Student: The target is a translation initiation factor, a protein that helps start protein synthesis, though this sequence may be only one domain of it. The binder is an antibody Fv, with a heavy chain (H:) and a light chain (L:).
Target sequence: MKKKLISGFPSDIKESIELIEREAQKIVVTTEKRSYGKTVTLISGIEEEVAKGVLKNLKKKLGCGGTYKNGAIELQGDHRDKIKKILVEEGFKEENIEVE
Starting binder: VH: QVQLTESGPGLVAPSQSLSITCTVSGFSLTSYYMHWVRQPPGKGLEWLVVISLSGRTYYNSALKSRLSISKDNSKSQVFLKMNSLQTDDTAMYYCARLTFNYYWGQGTTLTVSS VL: DIELTQSPATLSVTPGDSVSLSCRASQSINDDLHWYQQKSHESPRLLIKYVSSLVSGIPSRFSGSGSGTDFTLSINSVETEDFGMYFCQQNENDIRTFGGGTKLEIK

Predicted structure:
């Protein structure tokens, strides 16, 4: 029987429950200024195992580059006006997403 | 307002263990990685450890065997433990959020002395 | 393992002088290089993030440049409040590396 996990597939039930609890974690969307006036969108609160799939989908839907490091998804450009909708489509709860 | 406050024992004898608590306010530990960094008197900054959102840990390889980090998200607390203390572990110990807007605590001094 | 080498170890200057502090990485860290100031008995204070992005509230006499492996912090017309230690720090990955520091002291 498959475990019902969003953040991955741990080896036992206790880890599965802990990961499900983490799905209610606060997701923060903000921007950061980089060199030469470039802006990135940062999405924190999504653990790396889940973030790989989310990042792939975001890059596709937004037509931008991106990576995961330092506990955040980093996307080229300012996408604050689109991120919440896309994350809700991925299964994240809107009340757990804060856009700053 | 974001605040990070370290609390520790101050003075500890050699061979014993350190426990330091970092209490944070103004952000959630479920959203950001947390770091510990130390600074021996008159010396530079030495990164010790990071704890991820889910509790995964990465340690300074030179100190890995003596360090552990954990957190309690509901209490907004991060805990550092270090075993087998020696006099050269004497330092200021900082907790820090080192991404997005960067925040450092005031630090807590550990002196390892007989 | 990424190492950051700062030079010089000490700069002795008179207020009003302009200075440059060097940070060199042992491998490319792209633009993932940040600069801190630390005064005696204080926590580090972030000055510049991502090579050249000045942090809000930091005076415009501070600036940063470089890329890849070679980075510079510049202070135009040093003021008495600028004396202290300066550290570079990388976040190209999840761990952190700090340089050994440059002490800026009054001549």
């Amino acid at each position: 029987m498959k475990k019902k996990l969003i953040s991955g597939f741990p080896s036992d039930i206790k880890e599965s429950i802990e990961l499900i609890e983490r799905e209610a974690q606060k997701i923060v969307v903000t921007t950061e200024k980089r060199s030469y006036g470039k802006t990135v969108t940062l999405i924190s609160g999504i653990e790396e195992e889940v973030a790989k799939g989310v990042l792939k989908n975001l890059k596709k839907k937004l037509g931008c580059g991106g990576t995961y490091k330092n506990g955040a998804i980093e996307l080229q450009g300012d996408h604050r006006d689109k991120i919440k909708k896309i994350l809700v489509e991925e299964g994240f709860k809107e009340e757990n997403i804060e856009v700053e | 307002q974001v605040q990070l406050t370290e609390s520790g024992p101050g003075l500890v004898a050699p061979s014993q263990s350190l426990s330091i608590t970092c209490t944070v306010s103004g952000f959630s530990l479920t959203s950001y990685y947390m770091h510990w960094v130390r600074q021996p008197p008159g010396k530079g900054l030495e990164w010790l450890v990071v704890i991820s959102l889910s509790g995964r840990t990465y340690y300074n390889s030179a100190l890995k065997s003596r360090l552990s980090i954990s957190k309690d998200n509901s209490k907004s607390q991060v805990f550092l433990k270090m075993n087998s203390l020696q006099t050269d572990d004497t330092a200021m110990y900082y907790c820090a959020r080192l991404t997005f807007n960067y925040y450092w605590g005031q630090g807590t001094t550990l002196t390892v002395s007989s | 393992d990424i190492e950051l080498t700062q030079s010089p170890a000490t700069l002795s200057v008179t207020p009003g002088d302009s200075v440059s502090l060097s940070c060199r990485a042992s491998q490319s860290i792209n633009d993932d290089l940040h600069w801190y100031q630390q005064k005696s008995h204080e926590s580090p204070r972030l000055l510049i993030k991502y090579v050249s992005s000045l942090v809000s509230g930091i005076p415009s006499r501070f600036s940063g440049s470089g890329s890849g492996t070679d980075f510079t912090l510049s202070i135009n017309s040093v003021e008495t409040e600028d004396f202290g230690m300066y550290f570079c720090q990388q976040n190209e990955n999840d761990i952190r590396t700090f340089g050994g520091g440059t002490k800026l002291e009054i001549k």
What does the site look like?

Tutor: It combines strand residues, including Val28, Thr30, Glu32, Arg34, Leu42 and Ser44, with loops around Gly45 to Glu49 and Asn70 to Gly71. So it offers a partly nonpolar patch, an acidic loop and some basic side chains, notably Lys33, Arg34 and Lys69. Binder residues are numbered sequentially along each chain. Structures and outcomes alike are computed, so experiments could disagree, and whether any of these designs really binds is unknown.

Student: Start with L:Ser53 to Gly in CDR-L2. Is this mutant worse at binding the target than the current lead, here the starting design?

Tutor: Yes, it is predicted to be worse, so the start remains the lead. L:Ser53 only grazes the target's Lys33, and Gly has no steady contact at all. L:Lys49 also loses its packing against the target's Glu32. Perhaps even a small polar side chain is useful here.

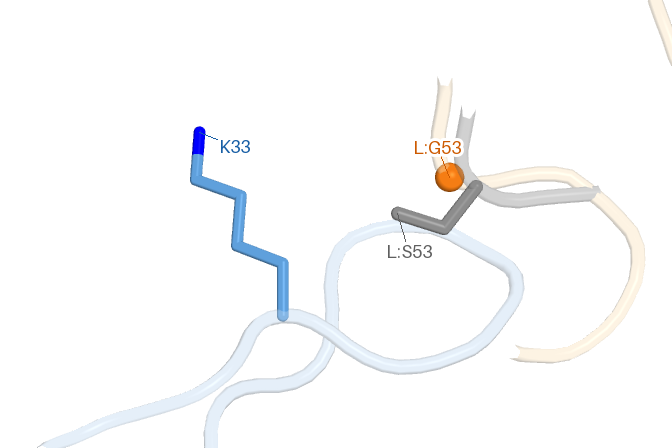
L:Ser53 to Gly near the target's Lys33, with the old side chain gray, the new one orange and the target's residues blue. The close-ups each come from a single predicted structure, whose polar contacts are dashed; some don't hold up in repeat predictions, and the text doesn't count them.

Student: Next, H:Tyr33 to Arg in CDR-H1 together with L:Tyr50 to Gly in CDR-L2. Claim: this mutant is a better binder than the current lead. Agree or disagree?

Tutor: Disagree; it is predicted to bind far worse, and the lead stands. H:Tyr33 lies against the target's Asn70 and Gly71, while L:Tyr50 contacts Glu32 and Arg34 and hydrogen-bonds to both. The mutant settles into no reliable pose, so there are no new contacts to read. Losing two aromatic side chains may be the problem, but the pair can't be separated.

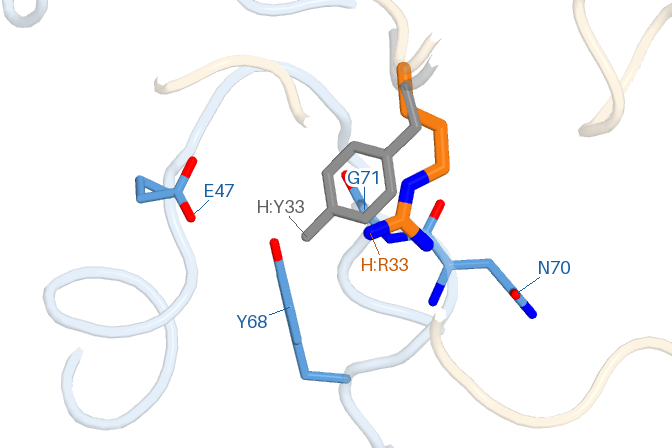
H:Tyr33 to Arg, laid onto the earlier design's pose, near the target's Glu47, Tyr68, Asn70 and Gly71.

Student: Now three mutations in CDR-H2: H:Leu53 to Arg, H:Ser54 to Ala and H:Tyr58 to Leu. Is it correct to say that this mutant outperforms the current lead?

Tutor: Incorrect; it is predicted to underperform by a wide margin, and the lead is unchanged. H:Leu53 packs against the target's Gly45 and Ile46, and H:Ser54 hydrogen-bonds to Glu47. H:Tyr58 has no steady contact. Again the model finds no trustworthy pose. Ala can't replace the Ser side chain's hydrogen bond, which may contribute, but no single mutation can be blamed.

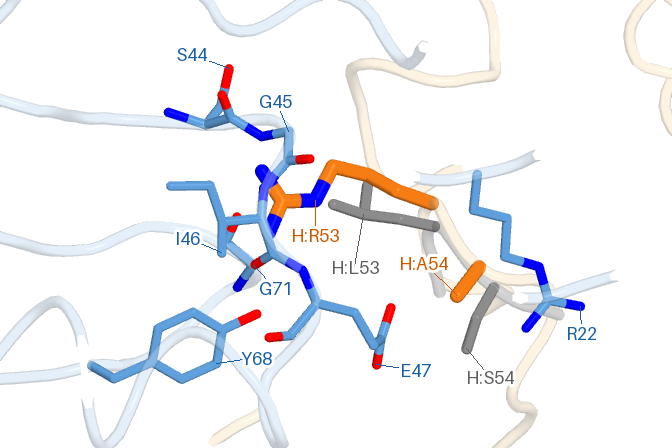
H:Leu53 to Arg and H:Ser54 to Ala, laid onto the earlier pose, near the target's Gly45, Ile46 and Glu47.

Student: Then H:Thr99 to Ile in CDR-H3, L:Ser52 to Asp in CDR-L2 and L:Arg96 to Gln in CDR-L3. Would this mutant bind the target less well than the current lead?

Tutor: No, it is predicted to bind better, and it becomes the lead. H:Thr99 has only a glancing contact with the target's Asn70, whereas Ile packs against it. L:Ser52 likewise grazes Ser35 and Tyr36, and Asp makes firmer contact with Ser35. At L:96, Gln keeps Arg's hydrogen bond to Asn70. The larger Ile may help by burying more surface, but the three arrive together.

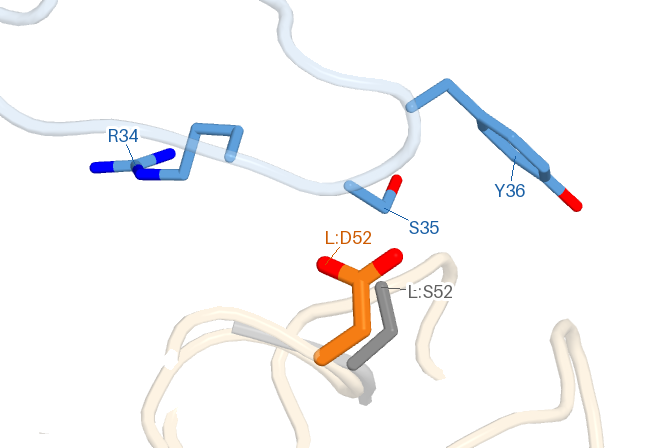
L:Ser52 to Asp near the target's Arg34, Ser35 and Tyr36.

Student: On that lead, H:Tyr33 to Trp in CDR-H1, alone. Is it worse at binding the target?

Tutor: No, it is predicted to be better, and it is carried forward. Tyr hydrogen-bonds to the target's Tyr68 and packs against Asn70 and Gly71. Trp gives up that hydrogen bond but packs against all three. Its larger aromatic surface probably suits this spot, and here the gain belongs to one mutation.

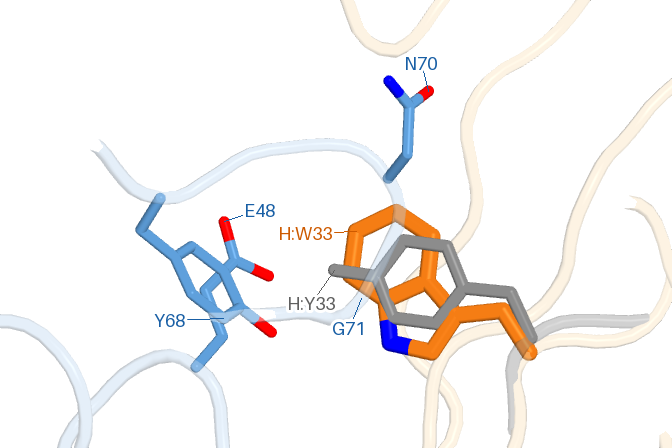
H:Tyr33 to Trp near the target's Glu48, Tyr68, Asn70 and Gly71.

Student: What about H:Ser31 to Arg in CDR-H1 with L:Ser53 to Gly again? Claim: the mutant beats the current lead. Agree or disagree?

Tutor: Disagree; the prediction is far worse, so the lead stays. H:Ser31 hydrogen-bonds through its side chain to Lys26's backbone, and through its own backbone to Ser44 and Gly45 of the target. Arg loses all of these and rests against Val28 instead. L:Gly53 again lacks steady contact. Arg may simply be too large for this close fit, though the two mutations are tested together.

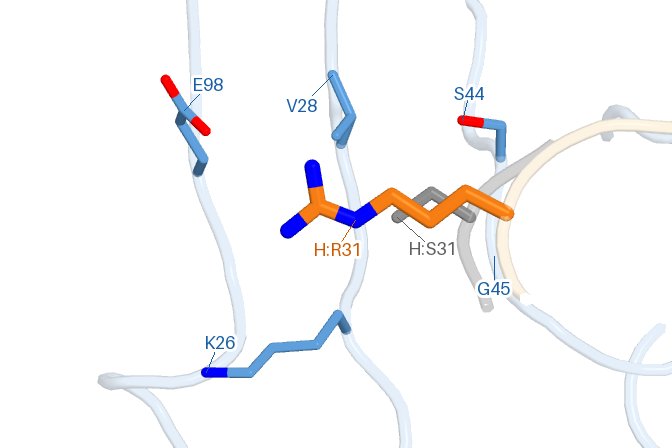
H:Ser31 to Arg near the target's Lys26, Val28, Ser44, Gly45 and Glu98.

Student: Next, H:Trp33 back to Tyr, H:Phe100 to Arg in CDR-H3 and L:Asp94 to Asn in CDR-L3. Does this mutant outperform the current lead?

Tutor: No; it is predicted to underperform badly, and it is dropped. H:Phe100 packs against the target's Val28, Thr30, Leu42 and Ser44. Arg keeps only Thr30, adding a salt bridge with Glu100. Tyr33 regains its hydrogen bond to Tyr68 but loses Trp's packing there, and L:Asn94 keeps the hydrogen bond to Asn70's backbone. A charged side chain probably suits the partly nonpolar patch poorly, but the shares of blame are unknown.

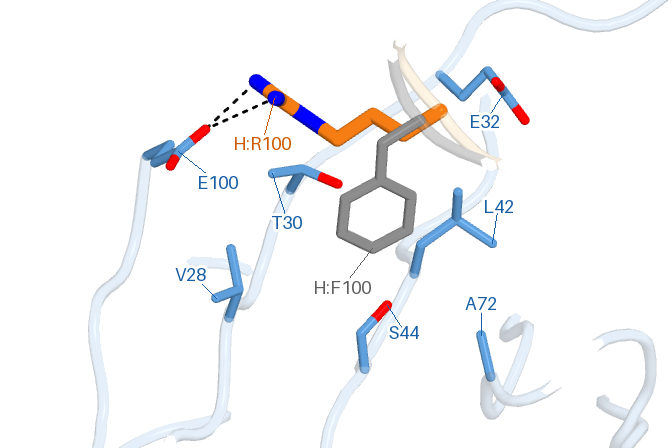
H:Phe100 to Arg near the target's Val28, Thr30, Leu42, Ser44 and Glu100.

Student: L:Ser53 to Glu and L:Asn93 to Thr, in CDR-L2 and CDR-L3. Would this mutant bind less well than the current lead?

Tutor: Yes, less well, by prediction, and the lead holds. Glu does pack against the target's oppositely charged Lys33, which Ser only brushes. L:93 has a slight contact with Asn70 either way. Elsewhere, L:Asp52 loses its hydrogen bond to Tyr36's backbone and L:Glu92 its backbone hydrogen bond to Lys69, while L:Tyr50 gains one to Ser35. These contacts don't clearly explain the result.

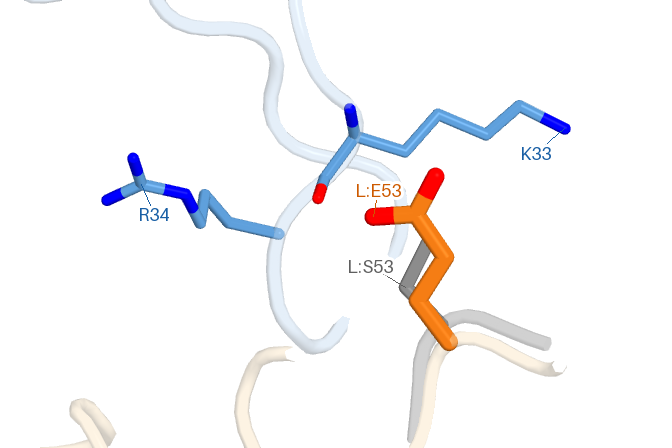
L:Ser53 to Glu near the target's Lys33 and Arg34.

Student: Now H:Arg56 to Asn in CDR-H2 with H:Phe100 to Met in CDR-H3. Is it worse than the current lead?

Tutor: No, it is predicted to be better, and it takes over as lead. Arg56 forms salt bridges with the target's Glu48 and Glu49; Asn replaces them with hydrogen bonds to both. Met100 gives up Val28, gains Ile43 and keeps Thr30, Leu42 and Ser44. Met, like Phe, is uncharged and largely nonpolar, which plausibly suits the patch. Which mutation helps more is unresolved.

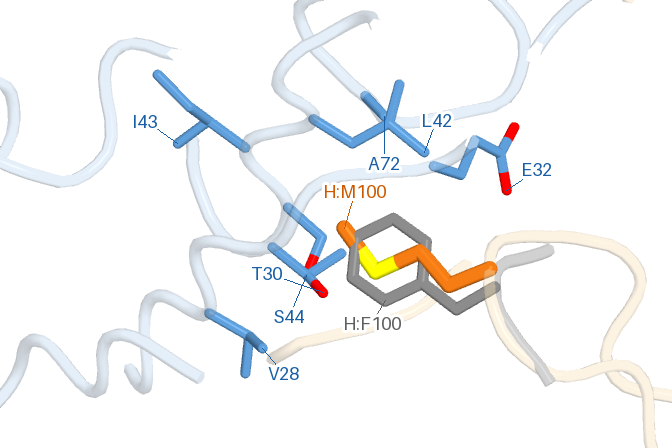
H:Phe100 to Met near the target's Val28, Thr30, Leu42, Ile43 and Ser44.

Student: H:Ser31 to Asn, H:Ile99 to Tyr and L:Glu92 to Leu. Claim: this mutant is the better binder. Agree or disagree?

Tutor: Disagree; it is predicted to bind worse, and the lead remains. Asn31 keeps the hydrogen bond to Lys26's backbone but loses the backbone pairing with the target's Gly45. Tyr99 gains contacts with Leu42 and Asn70 and a hydrogen bond to Glu74, while L:Leu92 keeps its backbone hydrogen bond to Lys69. H:Trp33 loses Tyr68. Asn's extra size may disturb the fit at H:31, but that is only one candidate.

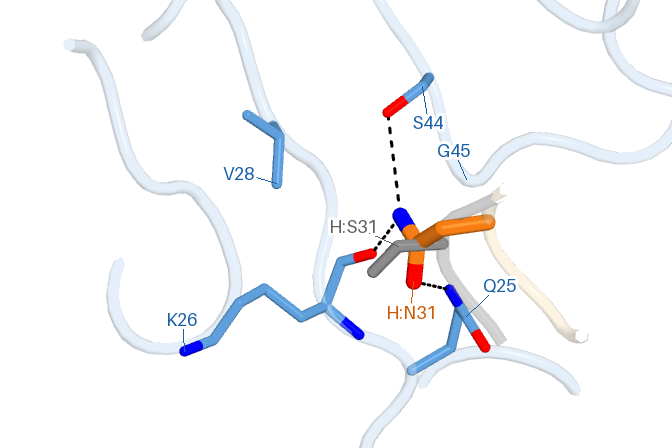
H:Ser31 to Asn near the target's Gln25, Lys26, Val28, Ser44 and Gly45.

Student: Then H:Ser31 to Asp with H:Ile99 to Leu. Is it correct that this one outperforms the current lead?

Tutor: Incorrect; it is predicted to be far worse, so nothing changes. Asp31 rests against the target's Lys26 but loses every hydrogen bond Ser made. Leu99 still packs against Ala72, as Ile does. H:Met100 also loses Ile43 and Ser44. The visible damage centers on CDR-H1 and H:Met100, again consistent with H:31 wanting something small, though the mutations aren't isolated.

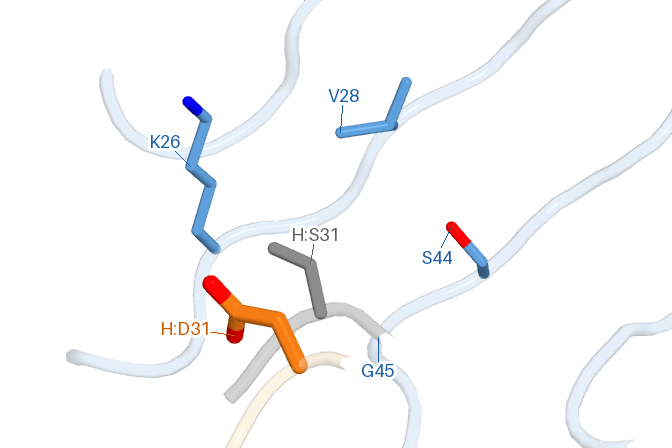
H:Ser31 to Asp near the target's Lys26, Val28, Ser44 and Gly45.

Student: H:Ser31 to Arg returns, now with L:Tyr50 to Glu. Would this mutant bind less well than the current lead?

Tutor: Yes, far less well, according to the prediction, and the lead stays. This time Arg31 keeps Ser's hydrogen bonds and adds a salt bridge with the target's Glu98. L:Tyr50 hydrogen-bonds to Arg34 and packs against it; Glu keeps only the packing and sits near Glu74, a like charge. That repulsion may hurt, but neither mutation is tested alone.

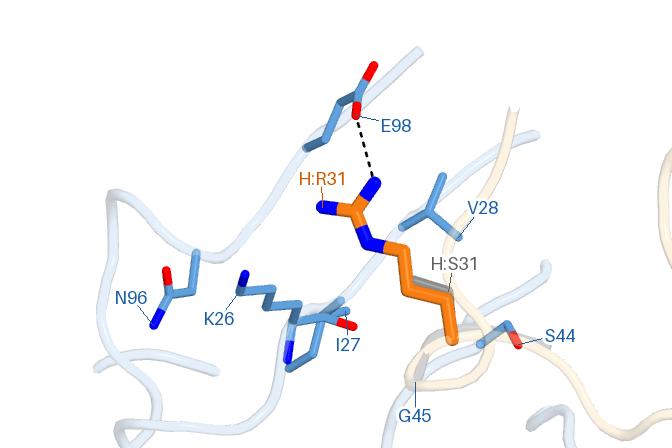
H:Ser31 to Arg near the target's Lys26, Ser44, Gly45, Asn96 and Glu98.

Student: What of H:Tyr32 to Leu, L:Tyr50 to Leu and L:Glu92 to Ile? Is this mutant worse than the current lead?

Tutor: Yes, it is predicted to be far worse, and it isn't kept. H:Leu32 has only a faint contact with the target's Ser44, where Tyr packs. L:Leu50 still packs against Arg34 but, being nonpolar, can't offer Tyr's side-chain hydrogen bond. L:Ile92 loses the backbone hydrogen bond to Lys69. Contact weakens at all three positions, so the cost can't be divided.

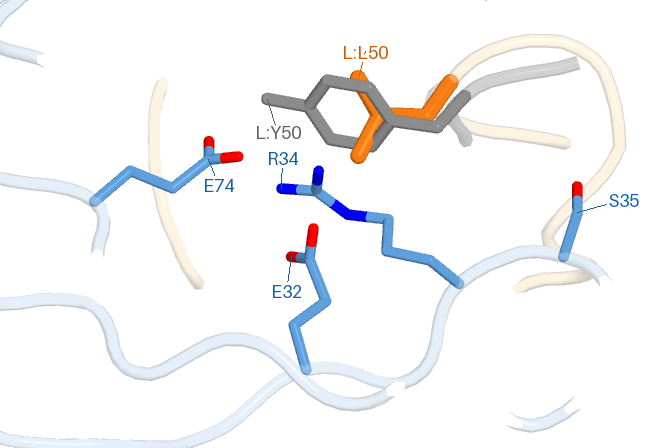
L:Tyr50 to Leu near the target's Glu32, Arg34, Ser35 and Glu74.

Student: H:Tyr32 to Thr and H:Trp33 to Asn, neighbors in CDR-H1. Claim: better than the current lead. Agree or disagree?

Tutor: Disagree; the prediction is far worse, and the lead survives. H:Tyr32 packs against the target's Ser44, and H:Trp33 against Glu48, Tyr68, Asn70 and Gly71. With both replaced, the model gives no dependable pose. Losing two aromatic surfaces is a likely reason, jointly.

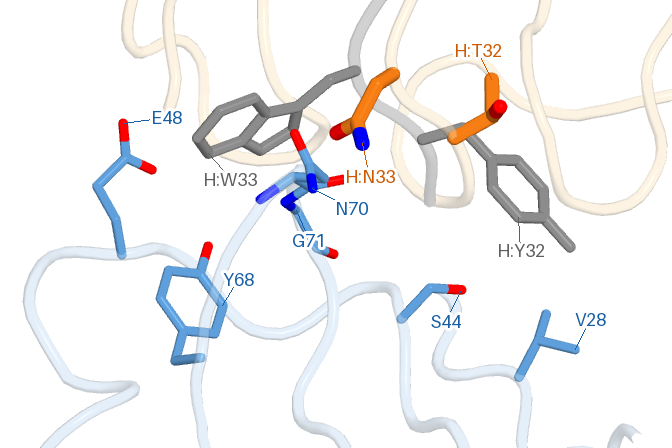
H:Tyr32 to Thr and H:Trp33 to Asn, laid onto the earlier pose, near the target's Ser44, Glu48, Tyr68, Asn70 and Gly71.

Student: And H:Met100 to Gln with L:Asp94 to Asn. Does this mutant outperform the current lead?

Tutor: No; predicted performance is on par, so the lead isn't replaced. Gln100 keeps packing against Thr30 and Leu42 and hydrogen-bonds to Thr30, Ser44 and the backbones of Val28 and Leu42, but loses Met's packing against Ile43 and Ser44. L:Asn94 keeps the hydrogen bond to Asn70's backbone. New polar contacts may offset lost packing.

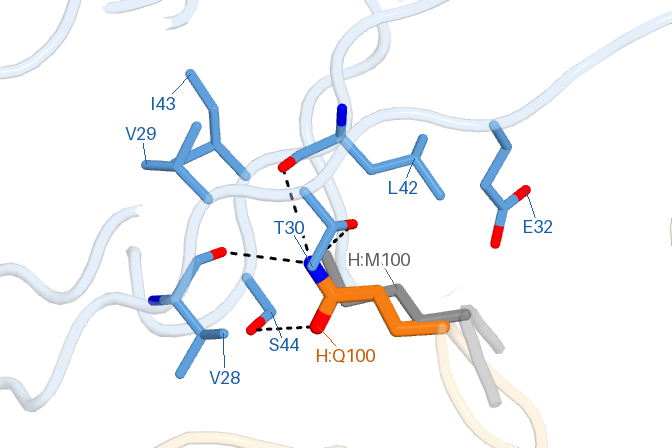
H:Met100 to Gln near the target's Val28, Thr30, Leu42, Ile43 and Ser44.

Student: So which design ends up best?

Tutor: The lead that gained H:Asn56 and H:Met100. It also carries H:Trp33, H:Ile99, L:Asp52 and L:Gln96, and is predicted to bind far better than the start.
Final binder: VH: QVQLTESGPGLVAPSQSLSITCTVSGFSLTSYWMHWVRQPPGKGLEWLVVISLSGNTYYNSALKSRLSISKDNSKSQVFLKMNSLQTDDTAMYYCARLIMNYYWGQGTTLTVSS VL: DIELTQSPATLSVTPGDSVSLSCRASQSINDDLHWYQQKSHESPRLLIKYVDSLVSGIPSRFSGSGSGTDFTLSINSVETEDFGMYFCQQNENDIQTFGGGTKLEIK

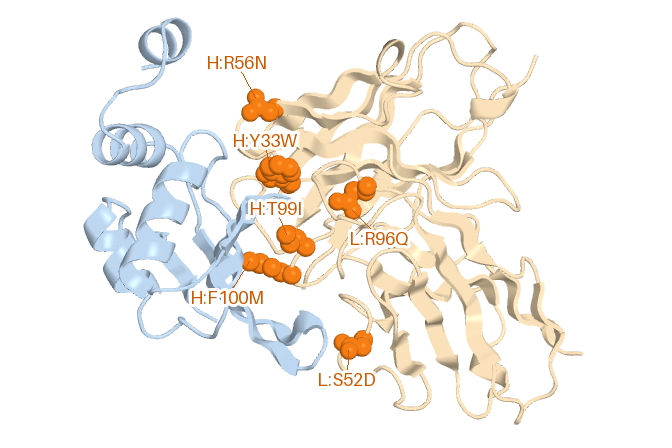
The whole final complex, target pale blue and binder pale orange, with side chains that differ from the start as orange spheres.

Student: What does this target want from a binder?

Tutor: The predictions favor a broad aromatic at H:33, with Trp ahead of Tyr against Tyr68, Asn70 and Gly71. At H:31 they favor small Ser: Asn, Asp and Arg all appear in losing mutants, though never alone. H:100 seems to want an uncharged side chain that packs along Thr30 and Leu42; Met and Gln look similar, while Arg appears in a much poorer mutant. Near the acidic loop, H:Asn56 can hydrogen-bond to Glu48 and Glu49, and H:Leu53 and H:Ser54 are best left alone.

On the light chain, keep L:Tyr50 for Arg34, since Gly, Glu and Leu all sit in far weaker mutants, and keep L:Ser53, since Gly alone is predicted to hurt. L:94 tolerates Asp or Asn in the on-par mutant. Above all, avoid stripping aromatics from CDR-H1, and don't assume a new salt bridge pays for lost fit. Where mutations came together, treat these as leanings, not proof.